Target, an RNA-binding protein from Thermoprotei: MCESKAILIKNNTEETLLNDVILLEKEGPKYVLYNIEGKKLVLSEEYTLVKIDFLKHTIFFAGHVK

Starting binder, an antibody Fv: VH: EVQLLESGGGLVQPGGSLRLSCAASGFTTNLGRMSWVRQAPGKGLELVSDIDSKVAGYATYYSDSVKDRFTISRDDSKNTLYLQMNSLRAEDTAVYYCTVDDPNSDAYWGQGTLVTVSS VL: DIQLTQSPSSLSASVGDRVTITCRASQSVKKLFLNLLHWYQQKPGKAPKLLIYRASSLQSGVPSRFSGSGSGTDFTLTISSLQPEDFATYYCQHTKGDPWTFGGGTKVEIK

The two are predicted to dock like this:
């Protein structure tokens, strides 16, 4: 399975938001993630998608204001 | 070991107020969505309110039966969920359960706290 | 809101019986390939206990006589051989939409 990990970038640190992500959607201004376990994570509007590293299966988000 | 412990229930007259607390312990990660689910005597389970995590902007939901009377909040520094219940009515009589839905692990339930609204 | 209708509302059964309980959703509770429909057991005076998640996955520590099946809108919980400790009320729950909701429950009583 090509599940992804969702990461929040903070200055020089990373926080895992959700493991084993299988779906990333945008509902209005908000990103919504679902994982293989059926867990849903809604990100508030200030979070932006920064990059997707397909080789590492990683989706990176950051807080607004940079 | 993960534990959820509700407190603050009791007997109160109609129109009165109560504040419920739910202390979460044994978690190793940030808590996800936290919820209050109630069960009236002999009845089924009803979602009362929930509050999402910090990354979701602490977005809240209230069932129509409690909107404008109840206020949900959380204090992540204490891993504690709250329910401020105002203008209580007889139909609010129930056992109130705390639940935590961690996005990276299983959902957890507390033992419940009884709220009785009676003259 | 997605409504869940459980059937029957109650039943009487003997130890050893095969018991089936149904849950029907007013809209599909499927997201991609995931059926976001879960089954709980509740005994008097106790918090609900998760039995089956995502329609058919058995929760850790739950006996193999419990099983779940179904997809989309129609789901079934089966107890293959009822034991004395299985007399309880069973609830389905969906987590597909907001708000998530519970079915009305099925009380399983001793005959």
């Amino acid at each position: 399975m090509c599940e992804s990990k969702a990461i929040l970038i903070k200055n020089n640190t990373e926080e895992t938001l959700l493991n084993d992500v299988i779906l990333l959607e945008k509902e209005g201004p908000k990103y919504v993630l679902y994982n293989i376990e059926g867990k849903k994570l809604v990100l508030s509007e200030e979070y932006t998608l920064v990059k997707i590293d397909f080789l590492k299966h990683t989706i990176f988000f950051a807080g607004h204001v940079k | 070991e993960v534990q959820l412990l509700e407190s603050g229930g009791g007997l109160v007259q109609p129109g009165g107020s109560l504040r419920l607390s739910c202390a979460a312990s044994g978690f190793t990660t940030n808590l996800g969505r936290m919820s209050w689910v109630r069960q009236a005597p002999g009845k089924g389970l009803e979602l009362v309110s929930d509050i999402d995590s910090k990354v979701a902007g602490y977005a809240t939901y209230y069932s129509d039966s409690v909107k404008d009377r109840f206020t949900i909040s959380r204090d992540d520094s204490k891993n504690t969920l709250y329910l401020q219940m105002n203008s209580l009515r007889a139909e609010d009589t129930a056992v109130y359960y705390c639940t935590v839905d961690d996005p990276n692990s299983d959902a957890y339930w507390g033992q419940g706290t009884l709220v009785t609204v009676s003259s | 809101d997605i409504q869940l209708t459980q059937s029957p509302s109650s039943l009487s059964a003997s130890v050893g019986d095969r018991v089936t309980i149904t849950c029907r959703a007013s809209q599909s509770v499927k997201k991609l390939f995931l059926n976001l429909l879960h089954w709980y057991q509740q005994k008097p005076g106790k918090a609900p206990k998760l039995l089956i998640y995502r329609a058919s996955s058995l929760q850790s520590g739950v006996p193999s006589r419990f099983s779940g099946s179904g997809s989309g809108t129609d789901f079934t919980l089966t107890i293959s051989s009822l034991q004395p400790e299985d007399f309880a009320t069973y609830y389905c729950q969906h987590t597909k939409g907001d708000p998530w909701t519970f079915g009305g429950g099925t009380k399983v009583e001793i005959k």

The site is mostly strands, where the target offers hydrophobic L17, I22, L23, L41, V42 and L43 alongside charged E15, E25, K39 and K40. Loops add I36, E37, S44 and Y47. Numbering is sequential along each chain. Binder residues are marked heavy-chain or light-chain, and unmarked residues are the target's. Every structure and outcome here is computed, and none has been tested experimentally.

Each candidate is made from, and compared with, the parent sequence, the best design so far.

## Candidate 1

Problem: Is this binder improved by heavy-chain S105->E?

Solution: It appears not; predicted binding hardly changes. Serine and glutamate at this CDR-H3 position both make a backbone hydrogen bond with K39. The added charge finds no partner, and the mutation is dropped.

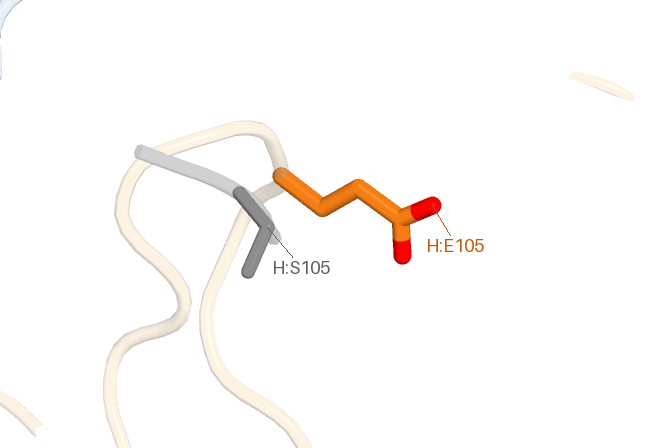
Heavy-chain S105->E, with the old side chain gray and the new one orange; target residues, blue in these close-ups, are too distant to be drawn here. The close-ups each come from a single predicted structure, whose polar contacts are dashed; the text goes by what most predictions agree on, which may be fewer bonds.

## Candidate 2

Problem: Is heavy-chain K54->R likely to make the binder stickier toward the target?

Solution: Yes, it is predicted to be far stickier. The CDR-H2 lysine only grazes Y47, whereas arginine hydrogen-bonds to it and forms a salt bridge with E15. Its broad guanidinium group can serve several partners, which probably outweighs the like charge of nearby K10. Heavy-chain L31 also replaces heavy-chain V55 against L17, and heavy-chain A56 settles onto V42. This becomes the parent sequence.

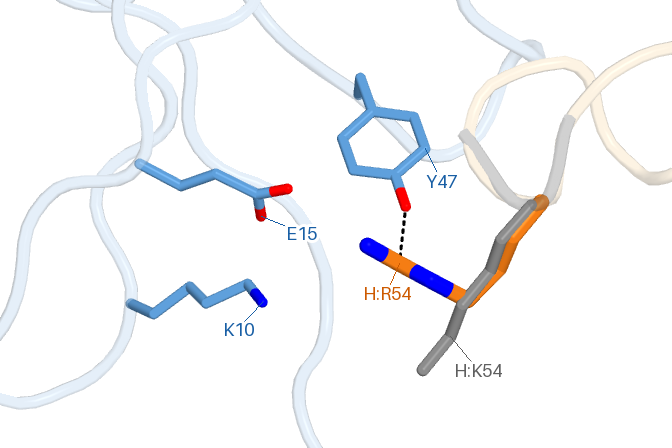
Heavy-chain K54->R with the target's K10, E15 and Y47.

## Candidate 3

Problem: Do heavy-chain L31->H, V55->Y, G57->R and S105->Y strengthen the binder's hold on the target?

Solution: No, predicted binding gets weaker. Histidine adds a hydrogen bond to the T16 backbone, the CDR-H2 tyrosine adds one to E15, and arginine pairs with E46. However, heavy-chain R54 loses its bond to Y47, and heavy-chain positions 102, 104 and 105 lose backbone hydrogen bonds with K39 or L17. These losses may outweigh the gains, though no single mutation can be blamed. None is kept.

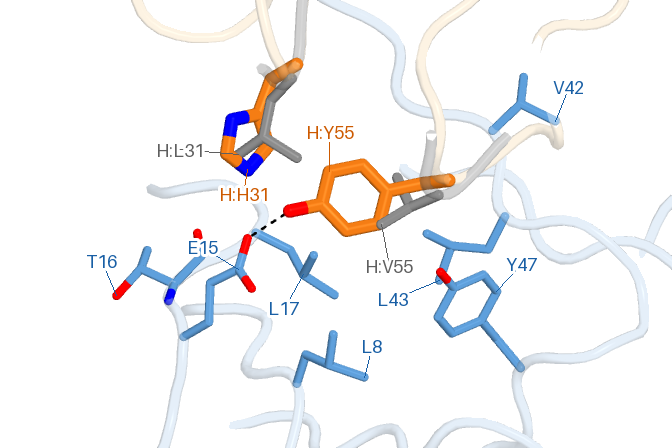
Heavy-chain V55->Y and L31->H with the target's L8, E15, T16, L17, V42, L43 and Y47.

## Candidate 4

Problem: What's the likely effect of light-chain L34->M?

Solution: Likely no real change in binding. The CDR-L1 leucine rests against I22, and flexible methionine also reaches I36 and G38. Either hydrophobic side chain seems adequate, so the parent sequence stands.

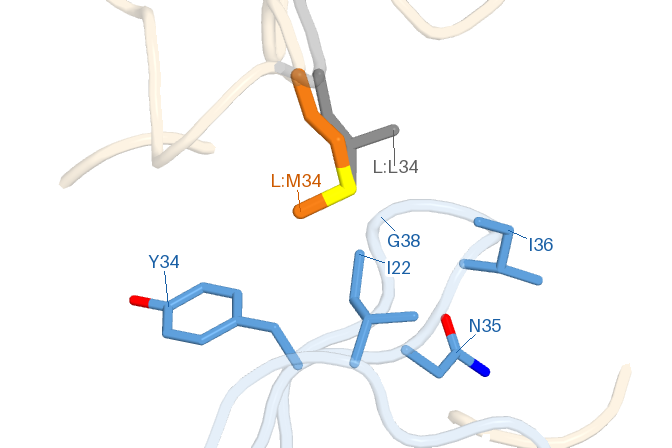
Light-chain L34->M with the target's I22, Y34, N35, I36 and G38.

## Candidate 5

Problem: Is this binder improved by light-chain D98->M?

Solution: It appears not; predicted binding worsens. The CDR-L3 aspartate forms a salt bridge with K40, while uncharged methionine finds no lasting contact. Heavy-chain D102 also loses its backbone bond with K39. The charge pair probably helps anchor this region, and aspartate stays.

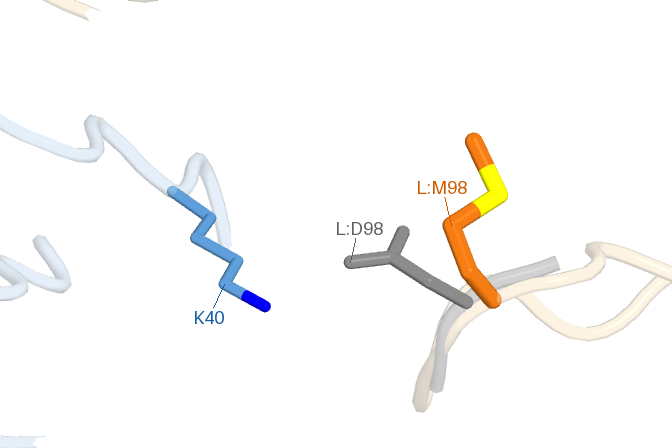
Light-chain D98->M with the target's K40.

## Candidate 6

Problem: Are heavy-chain S53->I, A56->W and N104->M, with light-chain K31->T, likely to make the binder stickier?

Solution: No, it is predicted to be far less sticky, and cannot be placed reliably on the target. In the parent sequence, the serine skims L41, the alanine sits against V42, the asparagine hydrogen-bonds to N19 and the L17 backbone, and the lysine pairs with E25. Crowding or lost polar contacts could each be responsible. All are discarded.

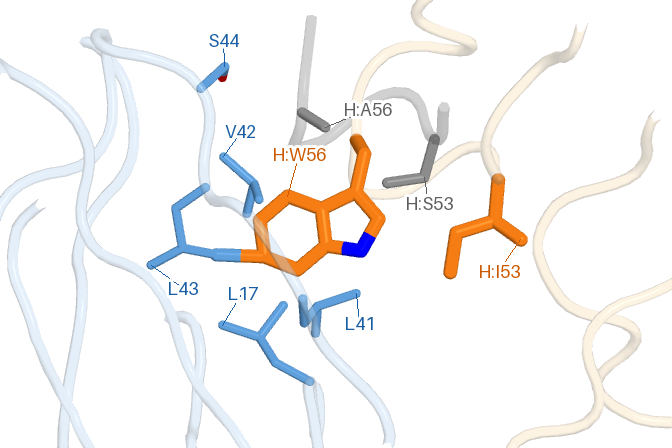
Heavy-chain A56->W and S53->I with the target's L17, L41, V42, L43 and S44.

## Candidate 7

Problem: Does heavy-chain D102->E strengthen how the binder holds onto the target?

Solution: Yes, it strengthens predicted binding. Both acids make the same backbone hydrogen bond from CDR-H3 to K39, and heavy-chain S105 actually loses its own, so the contacts do not explain the gain. Glutamate joins the parent sequence.

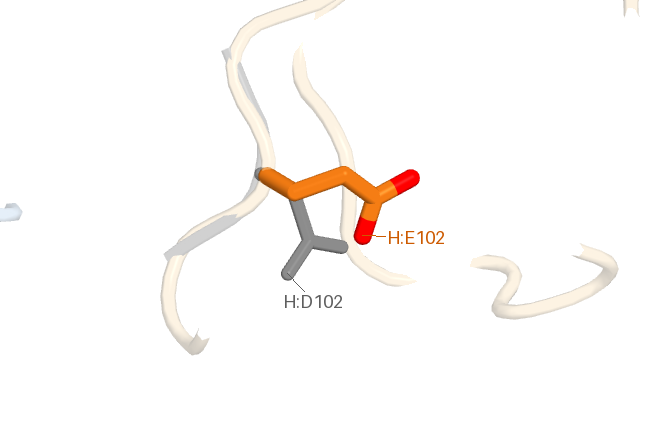
Heavy-chain D102->E, with no target residue near enough to draw.

## Candidate 8

Problem: What's the likely effect of heavy-chain N30->S?

Solution: Likely no real change in binding. In the parent sequence this CDR-H1 asparagine has no stable contact, and serine merely brushes E15. Heavy-chain V55 gains packing against L41 to no clear benefit, and the mutation is set aside.

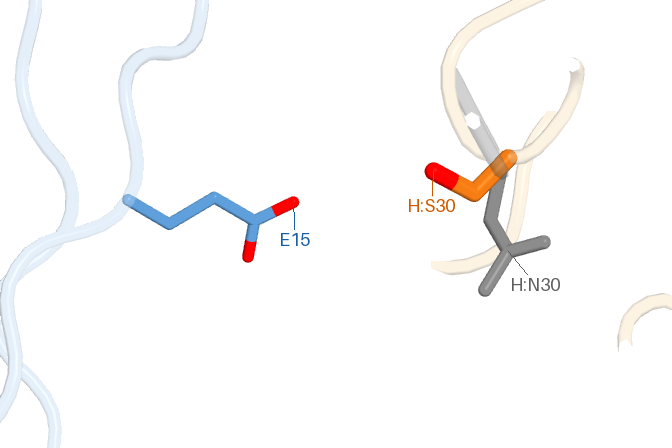
Heavy-chain N30->S with the target's E15.

## Candidate 9

Problem: Is this binder improved by heavy-chain T29->Y, E102->D and A107->E, with light-chain K30->S?

Solution: It appears not; predicted binding worsens. Heavy-chain position 29 and light-chain position 30 make no consistent contact before or after. Heavy-chain position 107 loses a faint touch on K39, and heavy-chain position 102 loses its backbone bond there. Undoing the helpful glutamate is a plausible cause, but is not isolated here. The parent sequence stands.

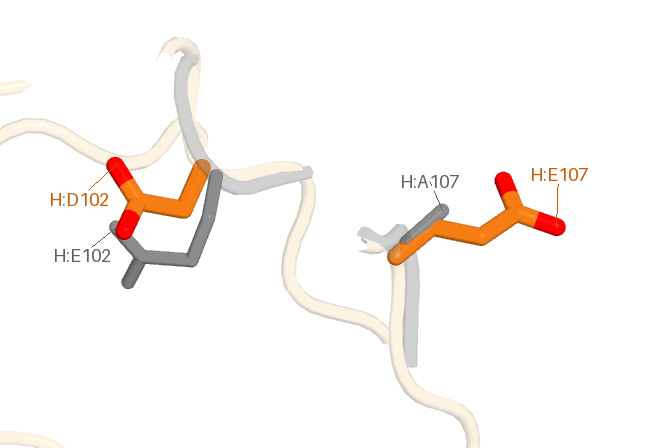
Heavy-chain E102->D and A107->E, with no target residue near enough to draw.

## Candidate 10

Problem: Is light-chain K31->L likely to make the binder stickier?

Solution: No, binding is likely unchanged. Leucine keeps the CDR-L1 lysine's packing against L23 and Y34 but gives up its salt bridge with E25, suggesting that this charge pair is dispensable. Lysine stays.

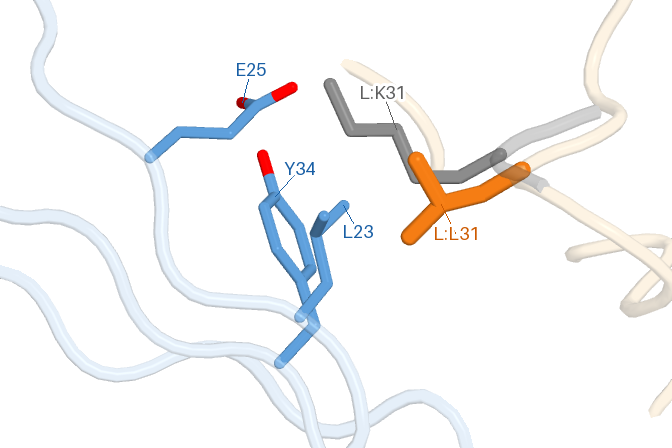
Light-chain K31->L with the target's L23, E25 and Y34.

## Candidate 11

Problem: Does light-chain K31->R strengthen the binder's hold?

Solution: No, predicted binding stays roughly where it was. Arginine keeps the lysine's contacts and adds a salt bridge with E27 and a hydrogen bond to Y34. Lysine, leucine and arginine all pack against L23 and Y34, which may matter more than charge here. Arginine is not adopted.

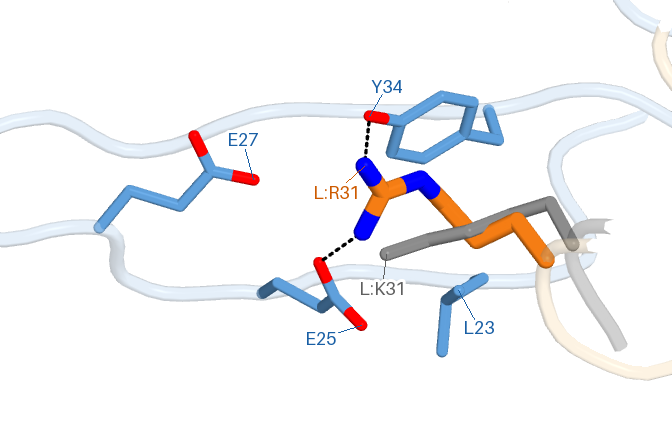
Light-chain K31->R with the target's L23, E25, E27 and Y34.

## Candidate 12

Problem: What's the likely effect of light-chain L32->T?

Solution: Likely no real change in binding. The smaller threonine still lies against L23, as leucine does, apparently preserving enough of this CDR-L1 contact. The parent sequence stands.

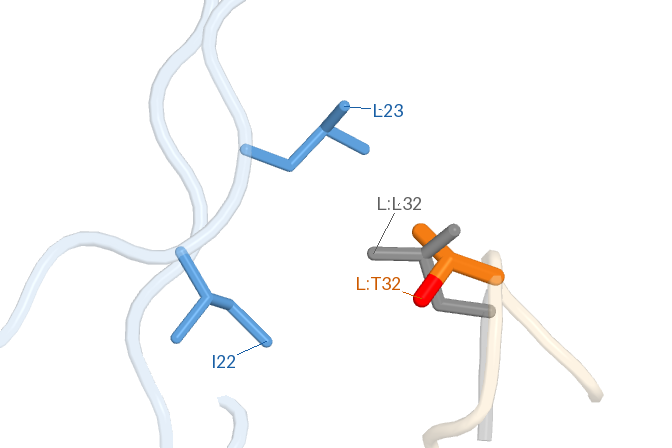
Light-chain L32->T with the target's I22 and L23.

## Candidate 13

Problem: Is this binder improved by heavy-chain A56->L?

Solution: It appears not; predicted binding worsens sharply, and no dependable bound arrangement emerges. Alanine's methyl group sits against V42, probably leaving no room for leucine. Crowding would also fit candidate 6, which has tryptophan here. Alanine stays.

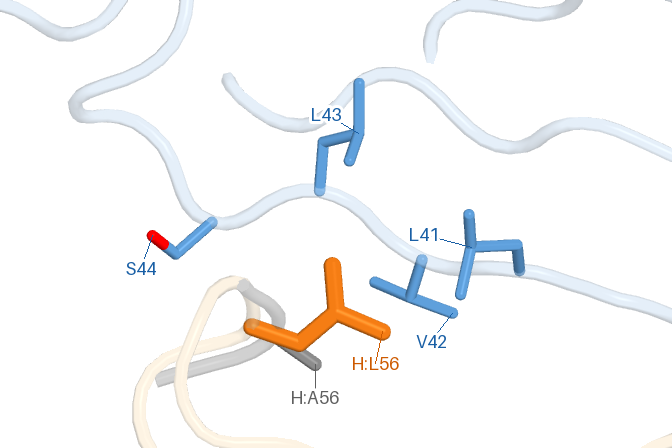
Heavy-chain A56->L, overlaid on the parent sequence's pose, with the target's L41, V42, L43 and S44.

## Candidate 14

Problem: Are heavy-chain T29->S and N30->S, with light-chain L32->Y and L34->M, likely to make the binder stickier?

Solution: Yes, likely stickier. Tyrosine spans I22 and L23 where leucine meets only L23, and methionine extends from I22 to I36 and G38. The serines make little or no contact. Elsewhere, heavy-chain V55 packs against L41, heavy-chain A56 gains a backbone-to-backbone hydrogen bond with V42, and heavy-chain S105 regains its bond with K39.

Broader hydrophobic coverage may help, but heavy-chain N30->S and light-chain L34->M are each neutral alone and the others are not tested singly, so the credit goes to the set. All four enter the parent sequence.

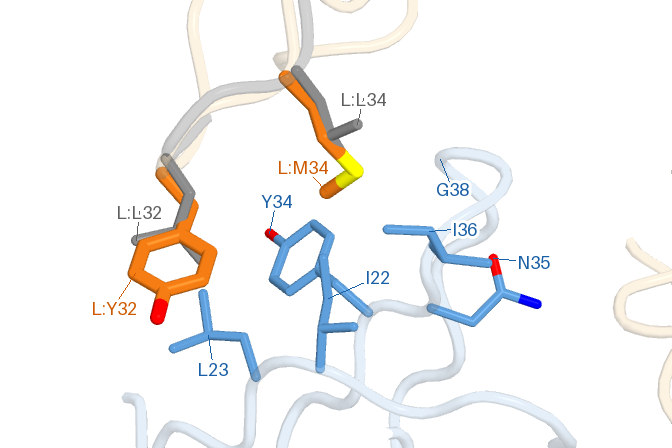
Light-chain L34->M and L32->Y with the target's I22, L23, Y34, N35, I36 and G38.

## Candidate 15

Problem: Does heavy-chain G32->A strengthen the binder's hold?

Solution: No, predicted binding stays about level. Neither residue engages the target steadily from this CDR-H1 position, so the added methyl seems to have little to do. Glycine stays.

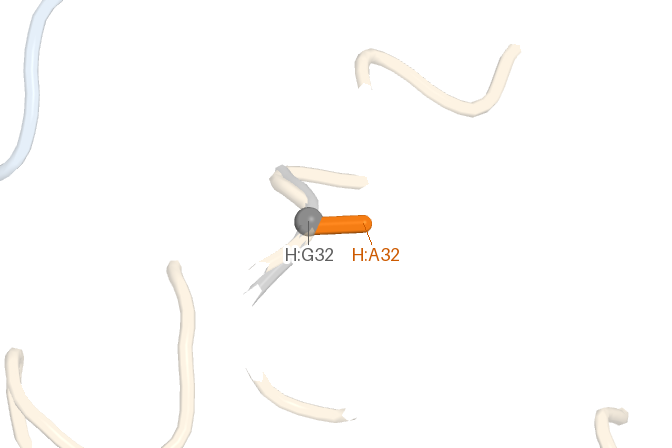
Heavy-chain G32->A, with no target residue near enough to draw.

## What this target wants

The best design is candidate 14: VH: EVQLLESGGGLVQPGGSLRLSCAASGFTSSLGRMSWVRQAPGKGLELVSDIDSRVAGYATYYSDSVKDRFTISRDDSKNTLYLQMNSLRAEDTAVYYCTVDEPNSDAYWGQGTLVTVSS VL: DIQLTQSPSSLSASVGDRVTITCRASQSVKKYFMNLLHWYQQKPGKAPKLLIYRASSLQSGVPSRFSGSGSGTDFTLTISSLQPEDFATYYCQHTKGDPWTFGGGTKVEIK

It carries heavy-chain T29->S, N30->S, K54->R and D102->E, plus light-chain L32->Y and L34->M. Its modelled interface is confident, and its predicted binding is far better than the starting binder's.

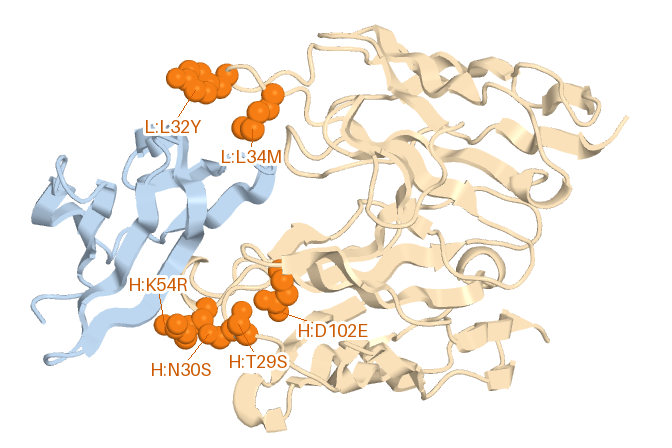
The final complex, with the target pale blue, the binder pale orange and side chains that differ from the start as orange spheres.

On the heavy chain, the predictions favor arginine at 54 to reach E15, alanine at 56 against V42, and glutamate over aspartate at 102. Heavy-chain V55 covers L41, L43 and Y47 and bonds to the S44 backbone, while heavy-chain D101 pairs with K39 and heavy-chain N104 bonds to N19.

On the light chain, they favor aspartate at 98 for K40, and aromatic or hydrophobic side chains at 32 to 34 over I22, L23 and I36. Light-chain R54 pairs with E37, and light-chain position 31 tolerates leucine or a long basic side chain.

They argue against bulk at heavy-chain position 56, removing the acid facing K40, and trading backbone hydrogen bonds with K39 for new side-chain contacts. An extra salt bridge does not by itself guarantee better predicted binding.